Substitutions in an antibody Fv designed against a phage gp6-like connector protein

The target is a phage gp6-like head-tail connector protein from Alphaproteobacteria, possibly a single domain of it. Its site combines two helical stretches, neighbouring loops and the C-terminal tail.

Target sequence: MPDYSILTLKDVKAHLALTADQDEDDMLIQIKLDGAQGMIERLLGYRLRDRFETFDALPAELREAILQLTAWWYENREAVADRGAPLPFGVQDIIDAHRDWTF

Starting Fv: VH: QVQLVQSGAEVKKPGASVKVSCKGSGYTSTDAAYHWVRQAPGQRLEWIGEIFDGTGIARYNQKFKGRVTLTVDISASTAYMELSSLRSEDTAVYYCARFSVYDGGEQIWGQGTLVTVSS VL: DVVMTQSPLSLPVTPGEPASISCRSSQSLESEYKEYPLNWYLQKPGQSPQLLIYGVSNRASGVPDRFSGSGSGTDFTLKISRVEAEDVGVYYCMQVFHEPPTFGQGTKVEIK

In silico complex, binder last:
């Protein structure tokens, strides 16, 4: 089974301007990353590992969408409670461009 | 066992609003979306919008230009469609449908709700 | 919006005969990233629409194997190999590739 590496904790920490030594929030960041990917996949209508055979096949804008949402939730820990709000930072537009309608 | 039951028929005047409910039962997953579709007499089916059960994120057909609002009450397993500023051309049967976002082959439809708009 | 055009609009059939319904889109329904561009629905008299075919050619749960779908690009076809009396109703194609999803005008299948 191929191991799909979408984004690593290292990638997210670079986006947040955190060094490897600044590891107090590593578990929280990982939880937010997993949550962001899961939410984006549900809105896309497919799991990334089921559509893209390799990491290199993953569209860069989907990678960026996951990063932006992860960073947003990490920096704004209460935002997760606001159901129904549009996703920020153009993430919604990226999802709309890549979604599979399952209607 | 899975079913969607919609609220009853409504008669409205132009300019009013209507809120149609769609109550589901027999499912446990929130990896689903509700879609709303209408059919005016003698017309083709028309997609109104969708709302994701788990996130509450909604998307709308631009044709309705801010007149439609979709919501979900997760605890009540009920989706709602509210259509405002009603016009006579909004007379139609309104359907809800629910299905998994990962499996397009299984869909559950409500029985439809007739909304009549007349002066 | 993408316009879906069905042909014929009325299709009287004799039970046991095959039937074929065409659906054409005003824009191509092909992309590297989208795999399920077109569905077929049957609306029997007095009932809600029901899914027959999704993703061009996949039968929905409980749909008999006499129903099949095919096509690509702008041209799609639903076939019924042997029409039965319970197959009467209005058949719709629906593109689910471009926003918003749009339906064809319908093909009324009836027993002559």
């Amino acid at each position: 089974m191929p191991d799909y590496s979408i984004l690593t904790l290292k990638d997210v920490k670079a986006h947040l301007a955190l060094t490897a030594d600044q590891d107090e929030d590593d578990m929280l960041i990982q939880i937010k990353l997993d949550g962001a990917q899961g939410m984006i996949e549900r809105l896309l209508g497919y799991r990334l590992r089921d559509r893209f055979e390799t990491f290199d096949a993953l569209p860069a804008e989907l990678r960026e969408a996951i990063l932006q949402l992860t960073a947003w939730w990490y920096e704004n820990r209460e935002a997760v409670a606001d159901r129904g709000a549009p996703l920020p930072f153009g993430v919604q537009d990226i999802i709309d461009a890549h979604r599979d309608w399952t209607f | 066992q899975v079913q969607l039951v919609q609220s009853g028929a409504e008669v409205k005047k132009p300019g009013a609003s209507v809120k149609v409910s769609c109550k589901g039962s027999g499912y446990t997953s929130t990896d689903a979306a509700y879609h709303w579709v209408r059919q005016a007499p003698g017309q083709r089916l028309e997609w109104i919008g969708e709302i994701f059960d788990g996130t509450g994120i909604a998307r709308y057909n631009q044709k309705f230009k801010g007149r439609v609002t979709l919501t979900v009450d997760i605890s009540a397993s009920t989706a709602y469609m509210e259509l405002s500023s009603l016009r006579s051309e909004d007379t139609a049967v309104y359907y809800c449908a629910r299905f998994s976002v990962y499996d397009g082959g299984e869909q559950i439809w409500g029985q439809g709700t007739l909304v009549t708009v007349s002066s | 919006d993408v316009v879906m055009t069905q042909s014929p609009l009325s299709l009287p059939v004799t039970p046991g005969e095959p039937a074929s319904i065409s659906c054409r889109s005003s824009q191509s329904l092909e992309s590297e990233y989208k795999e399920y561009p077109l569905n077929w629905y049957l609306q029997k008299p007095g009932q809600s629409p029901q899914l027959l075919i999704y993703g061009v050619s996949n039968r929905a749960s409980g749909v008999p194997d006499r129903f099949s779908g095919s096509g690509s690009g702008t041209d799609f076809t639903l076939k019924i190999s042997r029409v039965e009396a319970e197959d009467v109703g209005v058949y719709y194609c629906m593109q689910v590739f471009h926003e918003p999803p749009t339906f064809g005008q319908g093909t009324k299948v009836e027993i002559k």

All structures and outcomes are computed, with effects on binding judged from predicted complexes rather than measured. Binder residues carry the prefix VH or VL, and unprefixed residues belong to the target. Numbering is sequential along each chain. Each candidate is built on and compared with the reference, the best design so far, initially the starting Fv.

Under VH p.Phe99Met + VL p.Phe97Tyr, predicted affinity is essentially unmoved. VH Met99 lies against Thr102 and Phe103 as the phenylalanine does, and either ring at VL 97 only grazes Trp101. These conservative exchanges preserve the contacts, and neither is kept.

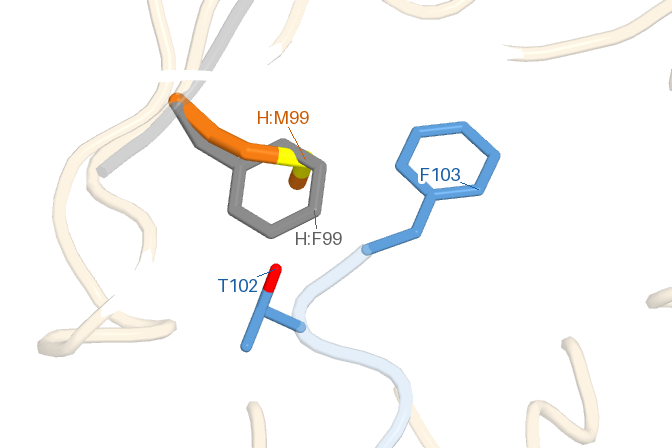
VH p.Phe99Met beside Thr102 and Phe103, with the old side chain gray, the new one orange and target residues blue. Throughout, dashed lines are the polar contacts of just the one model drawn; only those that persist from model to model count as bonds in the text.

Following VL p.Glu99Ala, the Fv is predicted to bind more weakly. The CDR-L3 glutamate rests on Trp101, close to the like-charged Asp96. Alanine removes that charge but scarcely reaches the tryptophan, and VH Asp31 loses its packing against Arg42. Lost packing may outweigh any electrostatic relief, and glutamate stays.

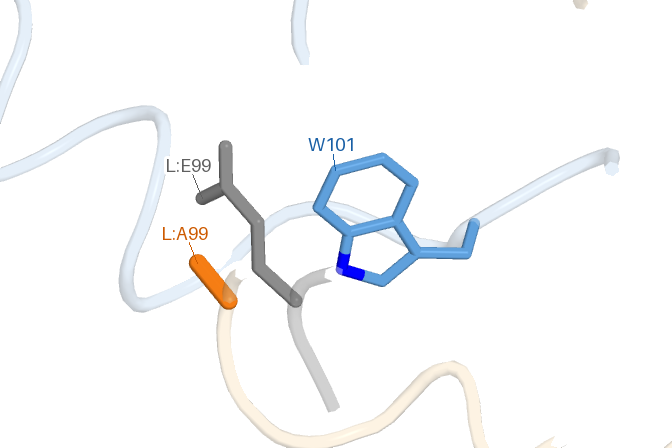
VL p.Glu99Ala beside Trp101.

The VH p.His35Ile variant loses a great deal of predicted affinity and is set aside. The CDR-H1 histidine contacts both Trp101 and Phe103. The variant cannot be placed reliably, so its contacts are unknown, but a branched aliphatic group may replace a flat, polar ring poorly here.

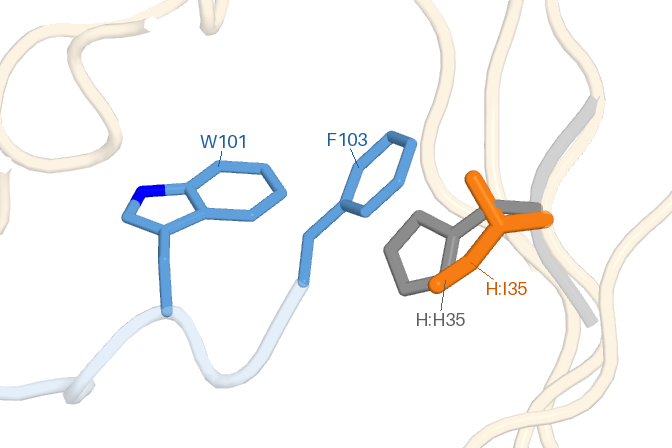
VH p.His35Ile laid onto the reference pose, with Trp101 and Phe103.

The VH p.Phe52Tyr + VL p.Glu35Gln variant is expected to bind less strongly and is dropped. In the reference, VH Phe52 meets Leu43 and VL Glu35 forms a salt bridge with Arg51. Adding a hydroxyl beside leucine or removing the charge could each be costly, but the variant has no dependable pose and the effects cannot be separated.

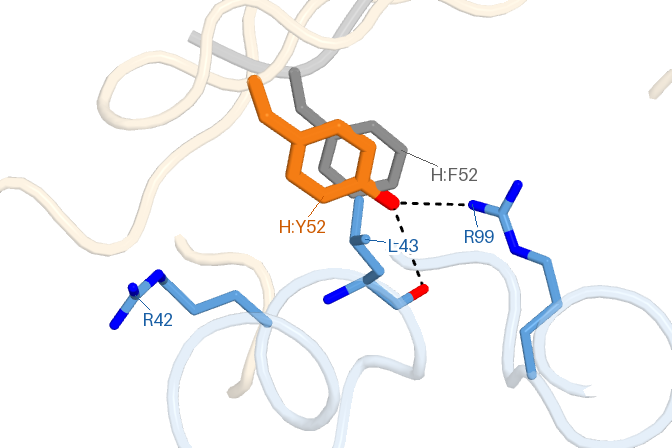
VH p.Phe52Tyr with Arg42, Leu43 and Arg99.

With VH p.His35Phe, modelled binding goes down sharply, and histidine stays. Again no reliable arrangement emerges to show what becomes of the Trp101 and Phe103 contacts. Since aliphatic and aromatic replacements both fare badly, histidine's compact shape or polarity probably matters more than hydrophobicity.

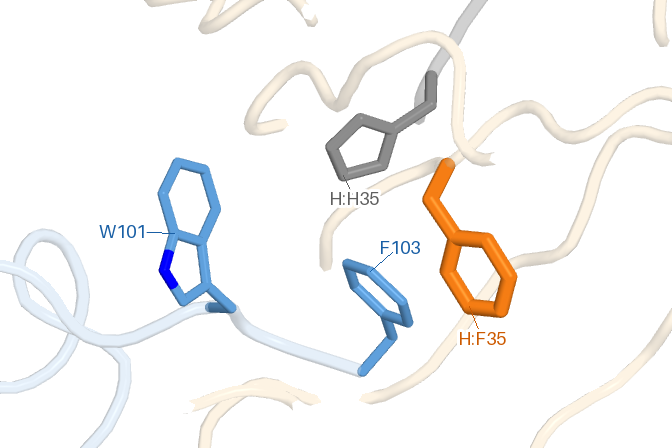
VH p.His35Phe with Trp101 and Phe103.

Under VH p.Gly54Glu + VH p.Phe99Ala, predicted affinity moves upward, and this candidate becomes the reference. VH Glu54 retains glycine's backbone hydrogen bond to Arg83, while VH Ala99 keeps contact with Phe103 but gives up Thr102. Backbone hydrogen bonds appear from VH Asp53 to Arg83 and from VH Ser100 to Thr102, and VH Val101 reaches Gly45. The smaller alanine may let CDR-H3 settle closer, although neither substitution can be credited alone.

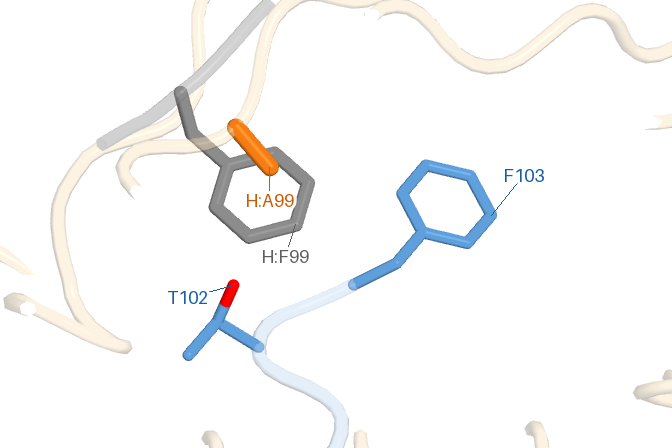
VH p.Phe99Ala with Thr102 and Phe103.

Following VH p.Thr55Ile, the Fv is predicted to bind more strongly. The threonine side chain contacts Met39, whereas isoleucine spans Met39, Arg42 and Leu43 and preserves the main-chain hydrogen bond with Gly84. Fuller coverage of this largely nonpolar helical patch apparently outweighs the loss of backbone bonds from VH Asp53 and VH Val72 to Arg83. The substitution is carried forward.

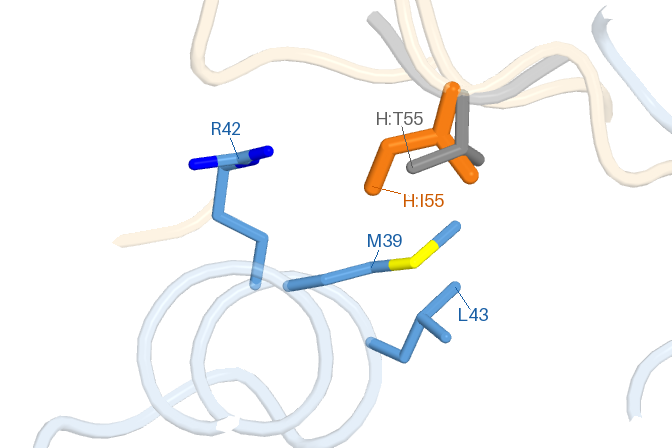
VH p.Thr55Ile with Met39, Arg42 and Leu43.

The VH p.Ala99Pro variant loses much of its computed affinity, so alanine remains. Proline touches Thr102 instead of Phe103. Despite some new contacts elsewhere, the bond from VH Ser100 to Thr102 disappears, as does CDR-H2 packing against Arg42 and Gly84. Proline's constrained backbone plausibly distorts the base of CDR-H3.

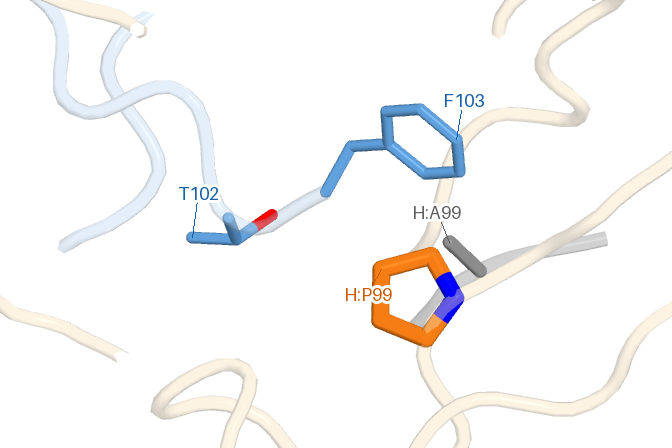
VH p.Ala99Pro with Thr102 and Phe103.

The VH p.Asp31Gln + VH p.Gly104Gln variant is expected to bind about as strongly as the reference and is not retained. VH Gln31 forfeits the Arg42 salt bridge and only brushes Arg42 and Arg47. VH Gln104 meets Thr102 more fully than glycine, but VH Ser100 loses its bond to that residue. Gains and losses may cancel, or each may be small.

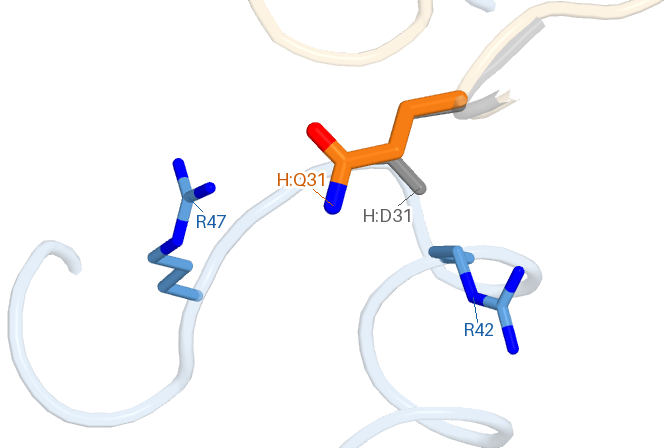
VH p.Asp31Gln with Arg42 and Arg47.

With VH p.Tyr102Thr, predicted binding goes down. The CDR-H3 tyrosine lies across Glu41, Arg42, Gly45, Tyr46 and Arg47 and hydrogen-bonds to the Arg42 backbone. Threonine makes no persistent contact, and VH Asp31 and VH Val101 also lose packing against Arg42. This surface seems to need the reach of a large ring, and tyrosine stays.

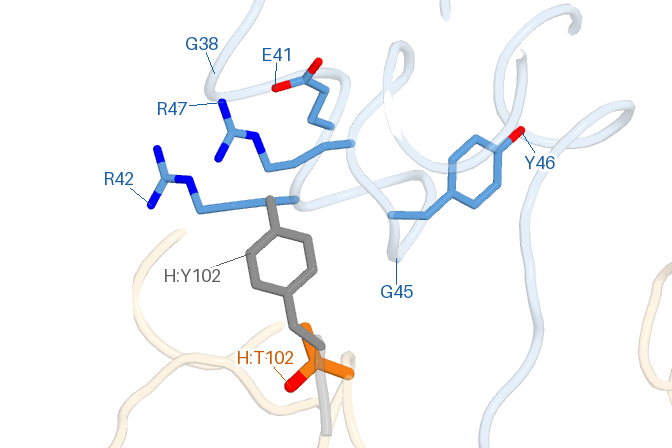
VH p.Tyr102Thr with Gly38, Glu41, Arg42, Gly45, Tyr46 and Arg47.

Under VH p.Gly104Asp, computed affinity hardly moves, and the reference stands. Aspartate, like glycine, only skims Thr102, suggesting that the added charge finds no partner.

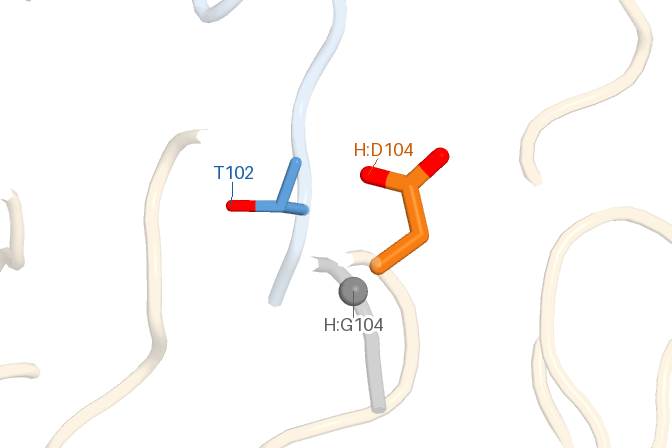
VH p.Gly104Asp beside Thr102.

Following VH p.Asp31Glu, the Fv is predicted to bind about as strongly as before. The longer acid pairs with Arg47 instead of Arg42, apparently an even exchange of salt bridges. Aspartate is retained.

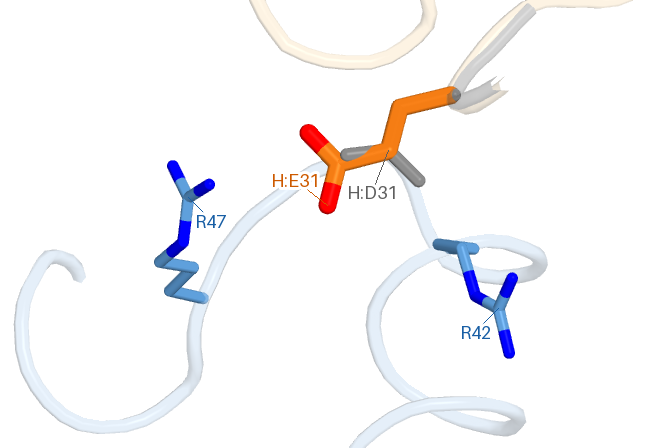
VH p.Asp31Glu with Arg42 and Arg47.

The VH p.Gly56Leu + VH p.Arg59His variant roughly keeps its modelled affinity and is not adopted. VH Leu56 leans on Arg83, where glycine only grazes Gly84. VH His59 trades arginine's salt bridge with Asp96, and its proximity to the like-charged Arg99, for packing and a hydrogen bond with Gln92. VH Asp31 and VH Ile55 lose packing against Arg42, perhaps offsetting any gain.

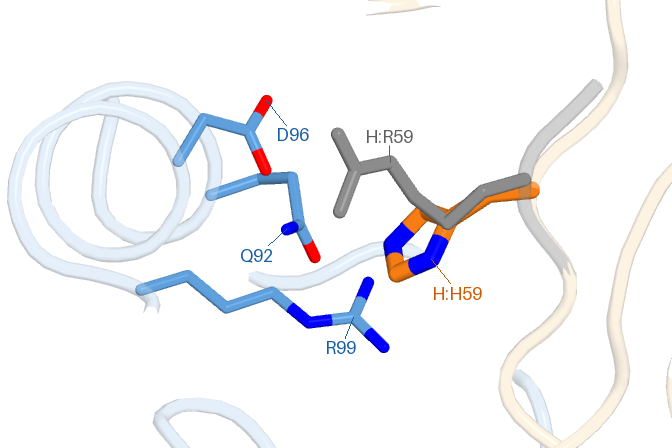
VH p.Arg59His with Gln92, Asp96 and Arg99.

The VH p.Ile57Leu variant is expected to bind more strongly and becomes the reference. Both isomers contact Leu43 and Leu87, but leucine gives up Gly84. VH Val72 regains its backbone bond to Arg83, while VL Glu99 comes near Asp96. These contacts do not clearly explain the gain, though leucine's branching may fit the patch better.

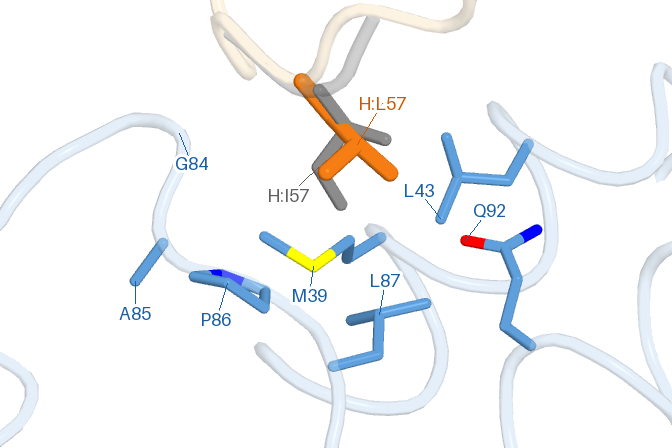
VH p.Ile57Leu with Leu43, Gly84, Leu87 and neighbouring target residues.

With VL p.Met94Val, predicted binding stays about level, and methionine is kept. The shorter valine loses contact with Phe103, as does VH Gln107, and the bond from VH Val72 to Arg83 lapses. VL Val96 and VL Phe103 now meet the target's Phe103, which may compensate.

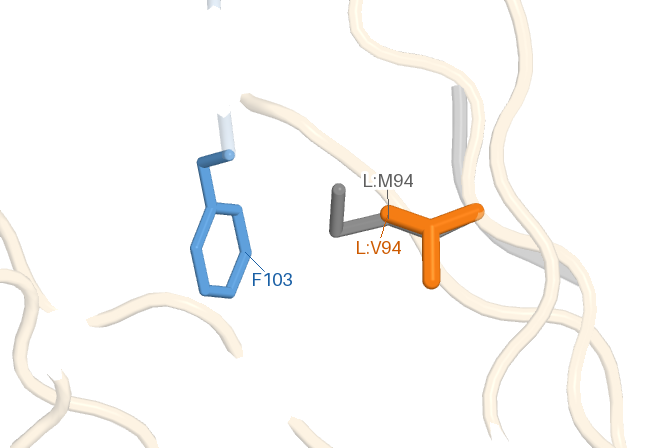
VL p.Met94Val beside the target's Phe103.

Under VL p.Val96Gln, predicted affinity shows no clear movement, and valine remains. Glutamine preserves the Trp101 contact and adds packing against Phe103 and a hydrogen bond to its backbone. The cost of burying a polar amide may absorb the benefit.

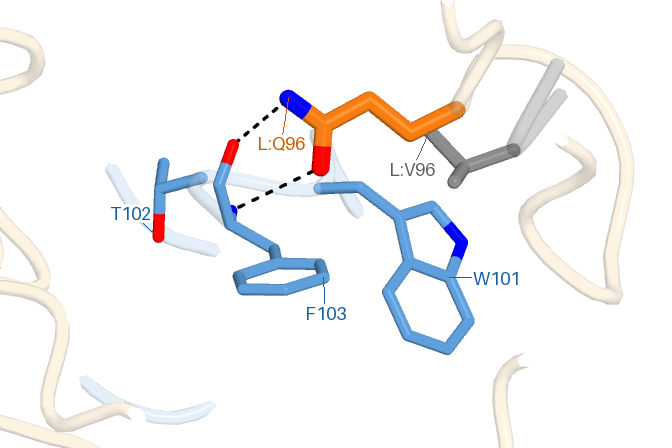
VL p.Val96Gln with Trp101, Thr102 and Phe103.

The best design overall carries VH p.Gly54Glu + VH p.Thr55Ile + VH p.Ile57Leu + VH p.Phe99Ala. It is predicted to bind far better than the starting Fv, and its interface is modelled with moderate confidence.

Final Fv: VH: QVQLVQSGAEVKKPGASVKVSCKGSGYTSTDAAYHWVRQAPGQRLEWIGEIFDEIGLARYNQKFKGRVTLTVDISASTAYMELSSLRSEDTAVYYCARASVYDGGEQIWGQGTLVTVSS VL: DVVMTQSPLSLPVTPGEPASISCRSSQSLESEYKEYPLNWYLQKPGQSPQLLIYGVSNRASGVPDRFSGSGSGTDFTLKISRVEAEDVGVYYCMQVFHEPPTFGQGTKVEIK

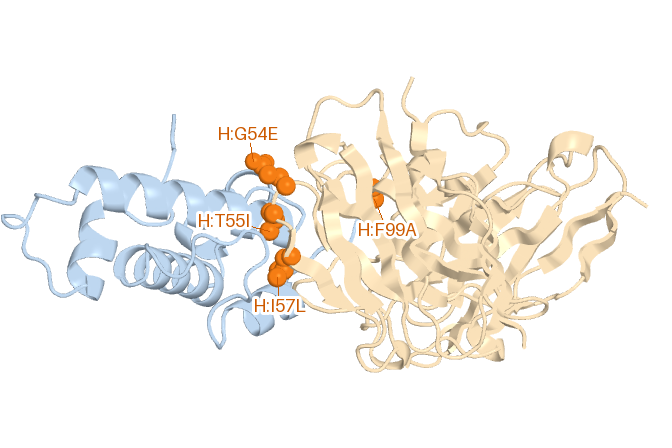
The final complex, with the target pale blue, the binder pale orange and side chains that differ from the start as orange spheres.

The predictions favor a binder that encloses the tail's Trp101 and Phe103, using VH His35 alongside VH Val37, VH Trp47, VH Trp109 and CDR-L3. They prefer glutamate to alanine at VL 99 and support alanine at VH 99, at least together with VH Glu54. Across Met39, Leu43 and Leu87 they favor aliphatic side chains, with isoleucine at VH 55 and leucine at VH 57, while the surface from Glu41 to Arg47 suits the broad ring of VH Tyr102. VH 31, VH 104, VL 94 and VL 96 tolerate the alternatives tried without clear gain, so an extra contact need not mean better predicted binding. The models argue against hydrophobic replacements for VH His35, proline at VH 99, a short side chain at VH 102, and the combination of VH Tyr52 with VL Gln35.